Reshaping a minibinder against a Leptolyngbya UspA domain-containing protein

The surface our binder covers, on a UspA domain-containing protein from Leptolyngbya, is a largely hydrophobic beta strand together with the helices and loops around it. Nothing here has been assayed: every structure and every effect on binding is a model's prediction.

The target's sequence: MFRRILVVLEDAPSQHCVFNTALRFARANQAQLCLVDLRTNPAAIAHSLAEMAIGLGIQVDISELSEKTEQALIRTARNWYADLIVIGHALHPTLSPILPCTVLIVQQEQEHTISMTMQLRPQVPDGAVRNRLERLLDLTPSS

The 65-residue starting binder: MSKSKSKKRRIAIEFVVRDKDGKRHSFILFINPDSPNYDEAGKIIEAILEAYDVGEILYISISEV

Structure prediction before any mutation:
Amino acid sequence: MFRRILVVLEDAPSQHCVFNTALRFARANQAQLCLVDLRTNPAAIAHSLAEMAIGLGIQVDISELSEKTEQALIRTARNWYADLIVIGHALHPTLSPILPCTVLIVQQEQEHTISMTMQLRPQVPDGAVRNRLERLLDLTPSS
Amino acid sequence: MSKSKSKKRRIAIEFVVRDKDGKRHSFILFINPDSPNYDEAGKIIEAILEAYDVGEILYISISEV
């Protein structure tokens, strides 16, 4: 049950995808956001993003780290009781192994796989989507 | 302290979806190895499908790292 989502803002092209994914998730699931700004520039962007989310009815906190370190981020996530952390691909190798909860890594849009992957004729039957999710629920070792 | 606790296997779920506009979005879900909850993983994926108005998962790969 993901109700407290910490979003890490970074100096990377993927930052808009990271925020948009977290925002879409929070809208769909009535979750709260905490924005943590690891960028080297001022936090004006974090406030603009928070205002956008607040305008959509999302409860948003902005956490100012005492220092922009991995340890400060971990403390913030724990103290805020984050149950999901959303980061970009550039941060994945460094942060995902040490973060204290489930991590969602967002990558930029992949245009090139369209030519390699056959165009699937999508149907949106509840059964097909649910079957894929049920397979994922069997990730634990067979017991 | 450098211990072999990093030897614990982790579950990474990579998935690619297509939204209503035909754009692809790629995600990796990295499950907490100390308290794995695979039901949560399914719920996150389902919520992303809803959030992006996705009709199709184009690719999914589950691995231990």
């Amino acid at each position: 049950m993901f109700r407290r989502i910490l979003v890490v803002l970074e100096d990377a092209p993927s930052q808009h995808c990271v925020f948009n994914t977290a925002l879409r998730f929070a809208r769909a699931n009535q979750a709260q956001l905490c924005l943590v700004d690891l960028r080297t520039n001022p936090a004006a962007i974090a406030h603009s993003l928070a205002e956008m989310a607040i305008g959509l009815g999302i409860q948003v906190d902005i956490s100012e780290l005492s220092e922009k370190t991995e340890q400060a981020l971990i403390r913030t996530a724990r103290n805020w009781y984050a149950d999901l952390i959303v980061i970009g691909h550039a941060l994945h190798p460094t942060l995902s192994p040490i973060l204290p909860c489930t991590v969602l890594i967002v990558q930029q849009e992949q245009e090139h796989t369209i030519s390699m992957t056959m165009q699937l004729r999508p149907q949106v039957p509840d059964g097909a989507v649910r079957n894929r999710l049920e397979r994922l629920l069997d990730l634990t070792p067979s017991s | 302290m450098s211990k072999s606790k990093s030897k614990k296997r982790r579950i990474a779920i990579e998935f690619v979806v297509r939204d209503k506009d035909g754009k692809r979005h790629s995600f990796i879900l990295f499950i907490n190895p100390d308290s794995p909850n695979y039901d949560e993983a399914g719920k996150i994926i389902e919520a992303i499908l809803e959030a992006y108005d996705v009709g199709e998962i184009l690719y999914i790969s589950i691995s231990e790292v």

At the outset, the binder's second strand pairs with that target strand, with backbone hydrogen bonds from binder S26, I28 and F30 to target Q107, I105 and V103. The binder's helix rests against target F2, T21, R24 and F25. Each round makes changes to the parent, the best design so far, and is judged against it.

Q: Round 1 tries N32Y/I44S. Is the binder predicted to attach better than before?

A: No, far less well. In the parent, binder N32 hydrogen bonds to the backbone of target P100 and touches C101, while binder I44 sits against target F2 and T102. The variant cannot be placed reliably, so its contacts are unknown. A bulky tyrosine may crowd the loop, or a small polar serine may give up hydrophobic packing, but we cannot separate the two. The parent stays.

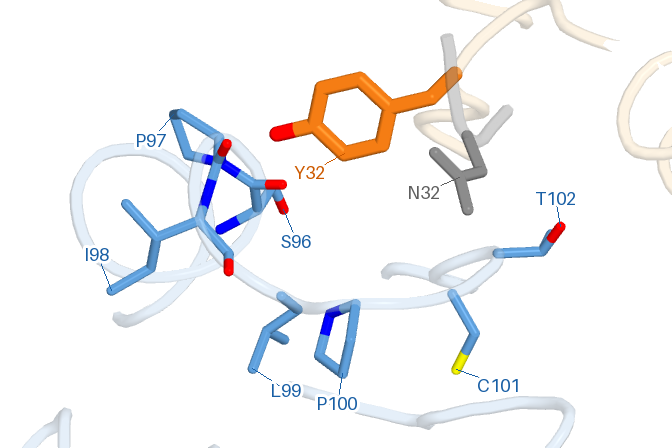
N32Y laid onto the parent's pose beside target residues S96 to T102, with the old side chain gray, the new one orange and the target's residues blue. Only one of the repeated predictions is pictured each time, with dashes for its possible hydrogen bonds; only those that persist from model to model count as bonds in the text.

Q: Round 2 tries K23R. Should we prioritize it when choosing binders to make?

A: There is no particular reason to, as predicted binding is about the same. Binder K23 lies against target E109. Arginine keeps the positive charge, but the binder shifts and R23 finds no lasting partner, which suggests that this contact matters little. We keep lysine.

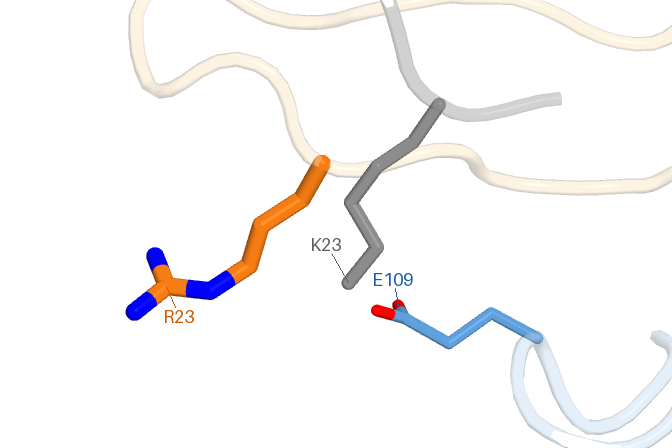
K23R with target E109.

Q: Does R24M, in round 3, give better predicted affinity than the parent has?

A: No, about equal. Binder R24, on the second strand, only grazes target E109, I114 and T117. In a shifted pose, methionine settles against target H112. Trading a charge for this nonpolar contact brings no evident gain, and the change is dropped.

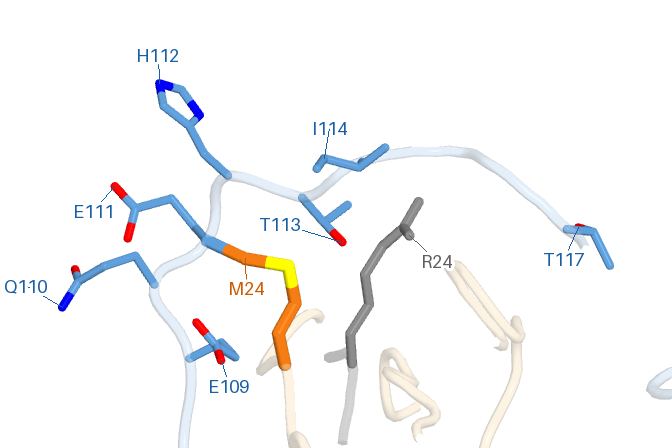
R24M with target E109 to I114 and T117.

Q: In the model, does round 4's S26I tighten or loosen the complex?

A: Neither. Binder S26 hydrogen bonds to target Q107 through both backbone and side chain. Isoleucine has no hydroxyl, but keeps the backbone bond and, as the pose adjusts, adds packing against target I114. The exchange seems even, and serine remains.

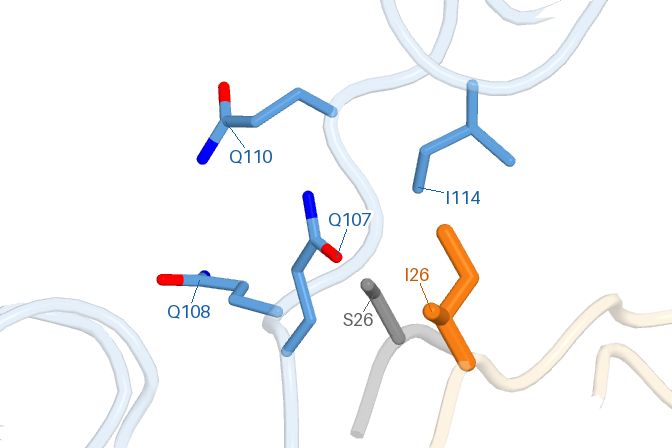
S26I with target Q107, Q108, Q110 and I114.

Q: Does I13L, in round 5, cost us anything?

A: No, predicted binding holds. Binder I13, on the first strand, has no steady partner, whereas leucine reaches target L133. The binder also moves, bringing its I45 and I60 onto target L137 while giving up hydrogen bonds to target S96 and Q107. Gains and losses may cancel, and the parent stands.

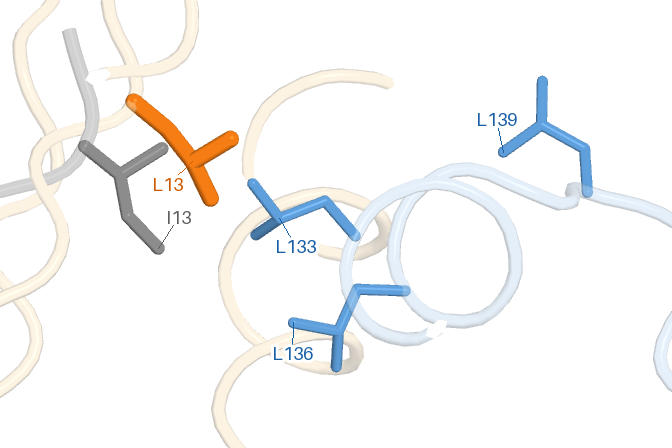
I13L with target L133, L136 and L139.

Q: How should we rate Y52A, the change in round 6?

A: Most likely neutral, by the prediction. Y52, on the binder's helix, hydrogen bonds to target T21 and leans on T21 and R24. Alanine loses all of this, yet the repositioned binder picks up other contacts, including its I13 with target L133. These may compensate. The change is not kept.

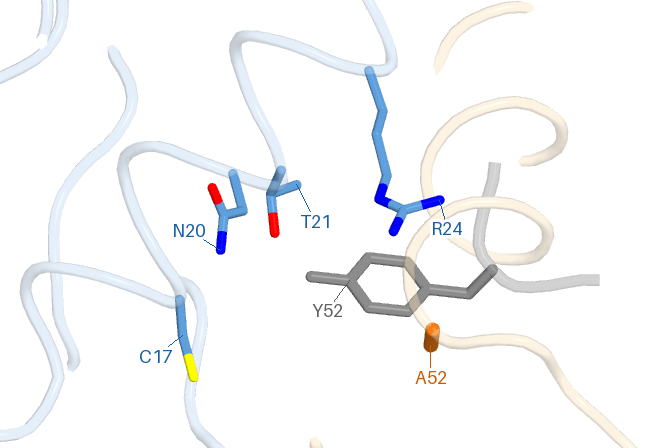
Y52A with target C17, N20, T21 and R24.

Q: After I45V in round 7, is the binder expected to attach better?

A: No, about as before. I45, on the binder's helix, touches target L133 and L136. With the shorter valine the pose changes: V45 meets target L137, and binder I13 takes up contact with L133. Hydrophobic packing appears simply to be redistributed, and we stay with the parent.

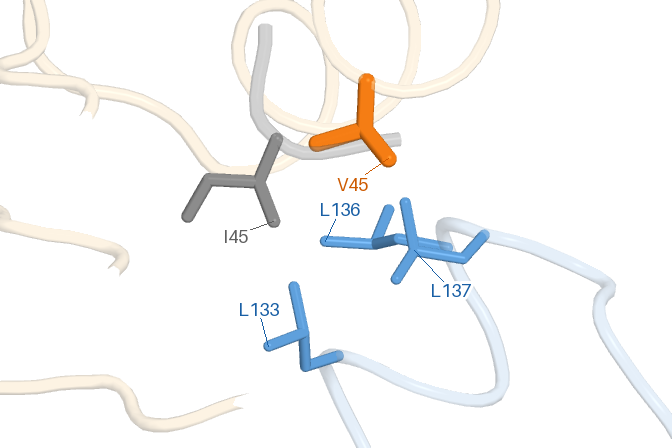
I45V with target L133, L136 and L137.

Q: Round 8 tries F30V. Does it deserve priority?

A: Yes, predicted binding rises greatly. Binder F30 presses its ring against target H92, S96 and V103. Valine keeps the backbone bond to V103 and packs against target I105 instead. The binder resettles, its R10 gaining a hydrogen bond to the backbone of target L99 and its I13 and Y38 reaching target L133 and R132, although its S26 loses the side-chain bond to Q107. Valine is beta-branched and suits a strand, and its smaller size plausibly lets the chains fit together better. This design becomes the parent.

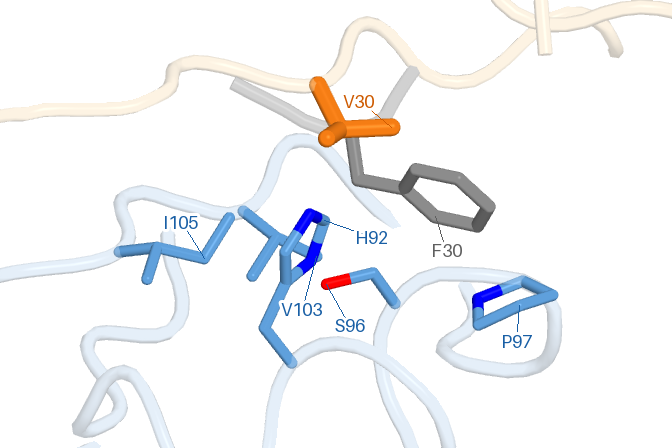
F30V with target H92, S96, P97, V103 and I105.

Q: Does R10V/F27Q, in round 9, improve on the parent's affinity?

A: No, predicted affinity is far poorer. Binder R10 reaches from a loop to hydrogen bond with the backbone of target S96, P97 and L99, which valine's side chain cannot do. Binder F27 covers target L104 and V106, while polar glutamine retains only L104. Either loss could be costly, and this round does not tell us which. Both changes are discarded.

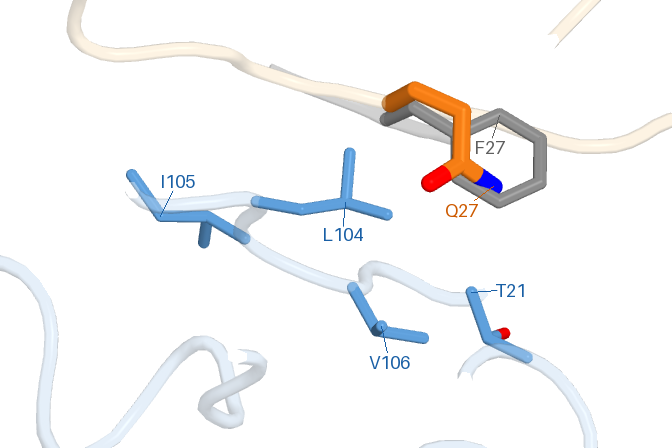
F27Q with target T21, L104, I105 and V106.

Q: Does R24K, in round 10, tighten or loosen the modelled complex?

A: Neither. Binder R24 brushes the target loop around E109, and lysine, also positive, brushes only E109. Nearby, binder K23 gains a salt bridge to target E109 without evident benefit, perhaps because water competes for these charges. The parent is retained.

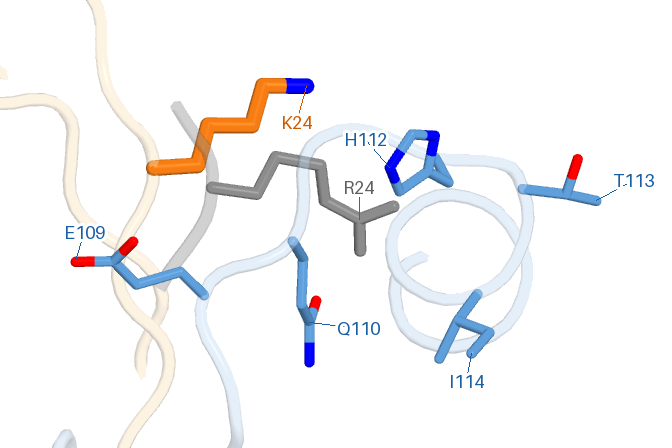
R24K with target E109, Q110, H112, T113 and I114.

Q: Is there a price for G42K in round 11?

A: No, computed binding holds. G42, in the binder's helix, scarcely meets target L136, and lysine's long side chain can lie against it. Elsewhere, contacts with target P125 and T140 lapse while a hydrogen bond to target T102 appears. With no net gain, glycine stays.

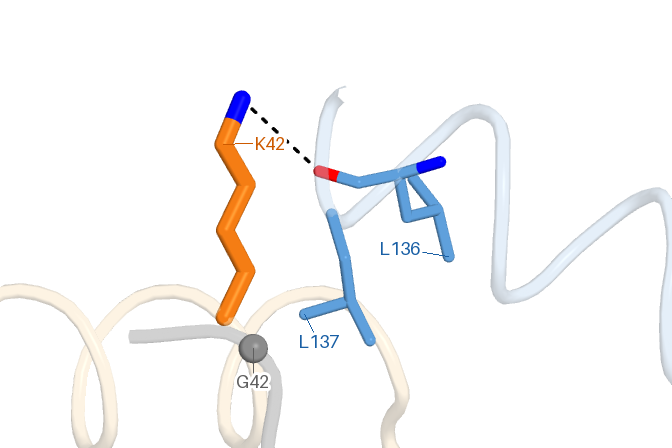
G42K with target L136 and L137.

Q: How do we rate round 12's E40V/I44V?

A: Most likely harmful, as predicted binding falls. Both positions lie on the binder's helix. V40 still touches target F2, but V44 lets go of F2 and keeps only target F25. The binder slips, losing contacts with target C101, R132 and L133. Valine is a poor helix former, so a pair of them may unsettle this segment, though neither can be blamed alone. We keep the parent.

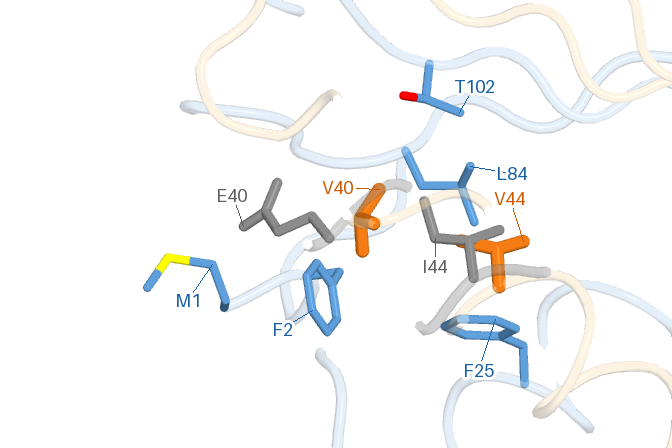
E40V/I44V with target M1, F2, F25, L84 and T102.

Q: With I60L/E64V in round 13, does the binder attach better in the model?

A: No, much as before. On the binder's third strand, position 60 trades target L137 for L139, one leucine for another, and position 64 loses its contact with target P125. This strand seems tolerant of such changes, and neither is carried forward.

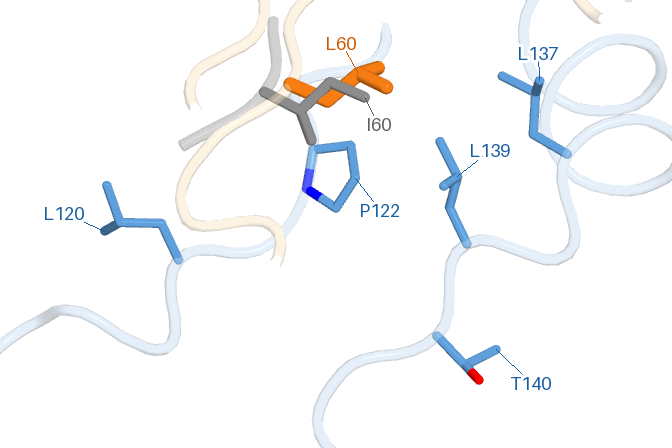
I60L with target L120, P122, L137, L139 and T140.

Q: Should E40I/A47V, from round 14, move up our list?

A: Not particularly, since expected binding is essentially unchanged. Binder position 40 touches target F2 as either residue, and V47 extends alanine's contact with target F25 to N29. Meanwhile binder I48 comes away from target L104, so the added bulk may only move packing around. The parent stands.

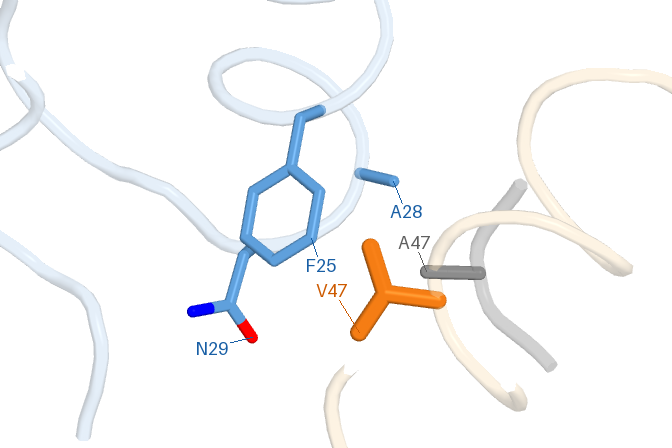
A47V with target F25, A28 and N29.

Q: Does I31T/Y52F, in round 15, give better affinity than the parent has?

A: Yes, predicted affinity is better. Binder loop position 31 only skims target T102, before and after. F52 gives up tyrosine's hydrogen bond to target T21 but keeps the ring against target T21 and R24. As the pose shifts, binder R10 exchanges the backbone of target P97 for that of C101, and binder P33 also meets C101. The contacts at the changed positions do not explain the gain, and neither change can claim it alone. Both join F30V in the new parent.

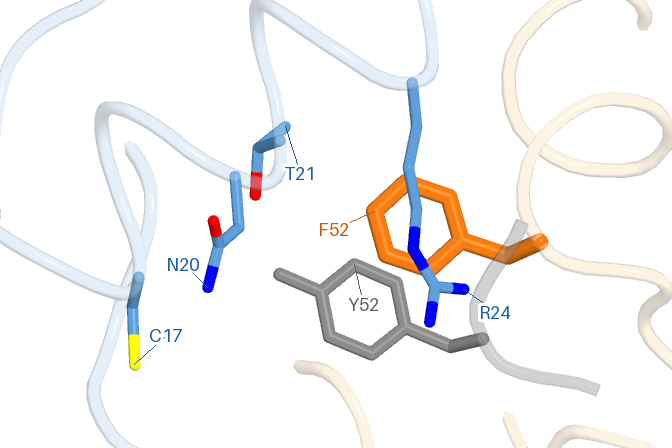
Y52F with target C17, N20, T21 and R24.

Q: In the model, does round 16's I44W/I45Y tighten or loosen the complex?

A: It loosens it. Binder I44 nestles among target F2, F25 and T102, whereas tryptophan touches only F2. Binder position 45 goes from grazing target L133 to lying against V129. The binder is displaced, its R10 losing bonds to target L99 and C101 and its F27 leaving target V106. Together, these neighbouring rings are probably too bulky for the space. They are not kept.

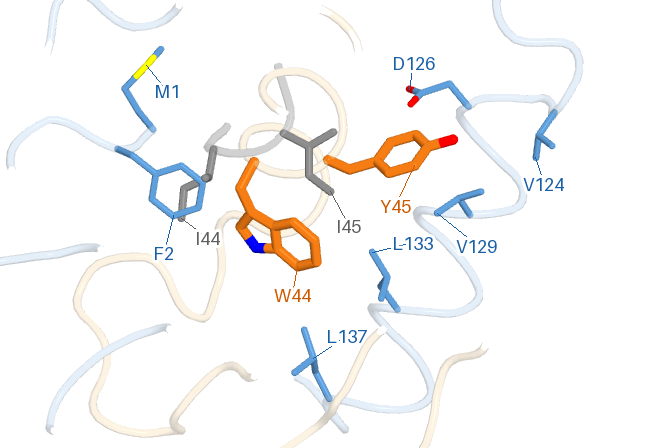
I44W/I45Y with target M1, F2, V124, D126, V129, L133 and L137.

Q: Do we lose anything with S26A in round 17?

A: Not in predicted binding, which holds. Alanine drops the side-chain hydrogen bond to target Q107 but keeps the backbone bond and the packing there. As with S26I, the backbone pairing seems to matter more than the hydroxyl. Serine stays.

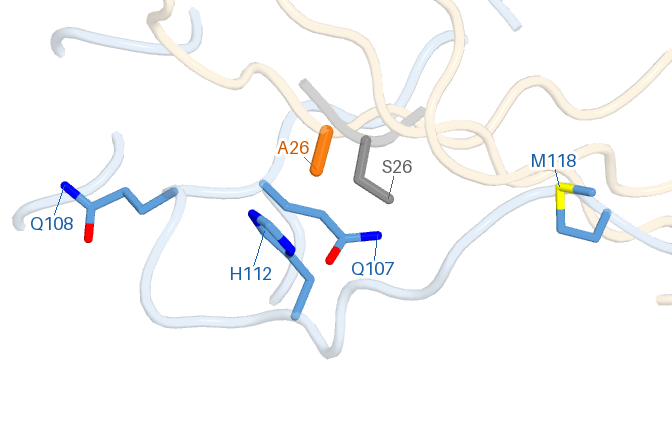
S26A with target Q107, Q108, H112 and M118.

Q: How would we rate I44V on its own, in round 18?

A: Most likely neutral, according to the model. Valine keeps isoleucine's contact with target F2 but loses F25 and T102, while binder R10 regains a bond to the backbone of target P97. The setback in round 12 may therefore have involved E40V or the combination, although the parent was different then. Isoleucine is retained.

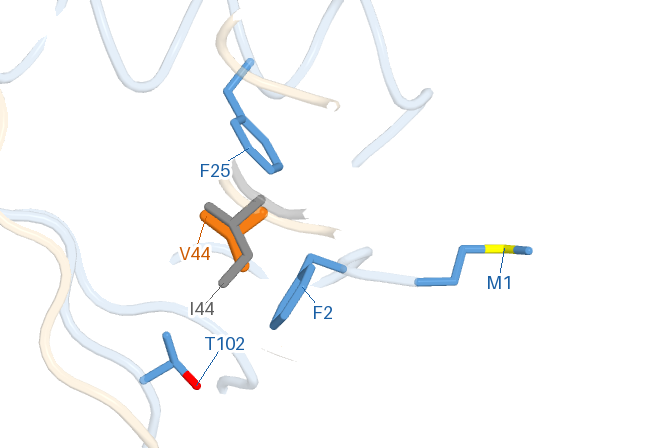
I44V with target M1, F2, F25 and T102.

The best design overall comes from round 15 and carries F30V/I31T/Y52F. It is predicted to bind far better than the starting binder, and its interface is modelled with confidence.

Its sequence: MSKSKSKKRRIAIEFVVRDKDGKRHSFILVTNPDSPNYDEAGKIIEAILEAFDVGEILYISISEV

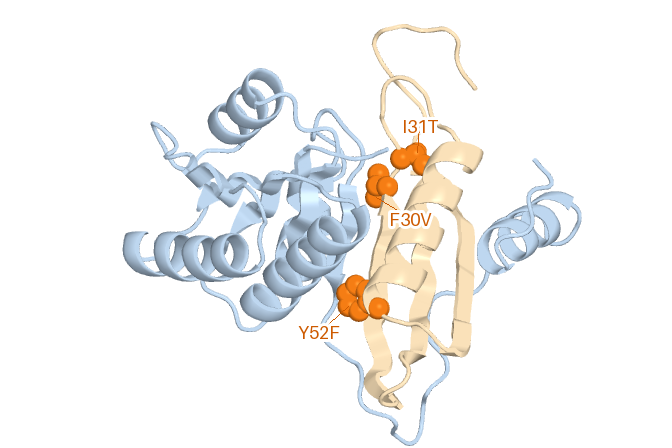
The whole final complex, with the target pale blue, the binder pale orange and the side chains changed by F30V/I31T/Y52F as orange spheres.

So what does this target want from a binder? The predictions favor a paired strand, with the backbones of binder positions 26, 28 and 30 bonded to target Q107, I105 and V103. Position 26 accepts serine, alanine or isoleucine, but position 30 does far better with compact valine than with phenylalanine, the only gain traced to a single change. Hydrophobic F27 and L29 on the binder cover target L104, and binder R10 offers hydrogen bonds to the backbone of the target loop from S96 to C101.

On the binder's helix, the predictions favor moderate aliphatic side chains at 44 and 48, facing target F2, F25 and L104, with valine tolerated at 44 as a lone change. Phenylalanine at 52 is favored in company with threonine at 31, and the hydrogen bond to target T21 appears dispensable. The changes tried at binder positions 13, 23, 24, 42, 60 and 64 make little difference, even when they add a contact.

What the predictions disfavor is known only from paired changes: replacing R10 with valine while making F27 polar, putting tyrosine at 32 with serine at 44, placing valines at both 40 and 44, and loading 44 and 45 with large aromatic rings.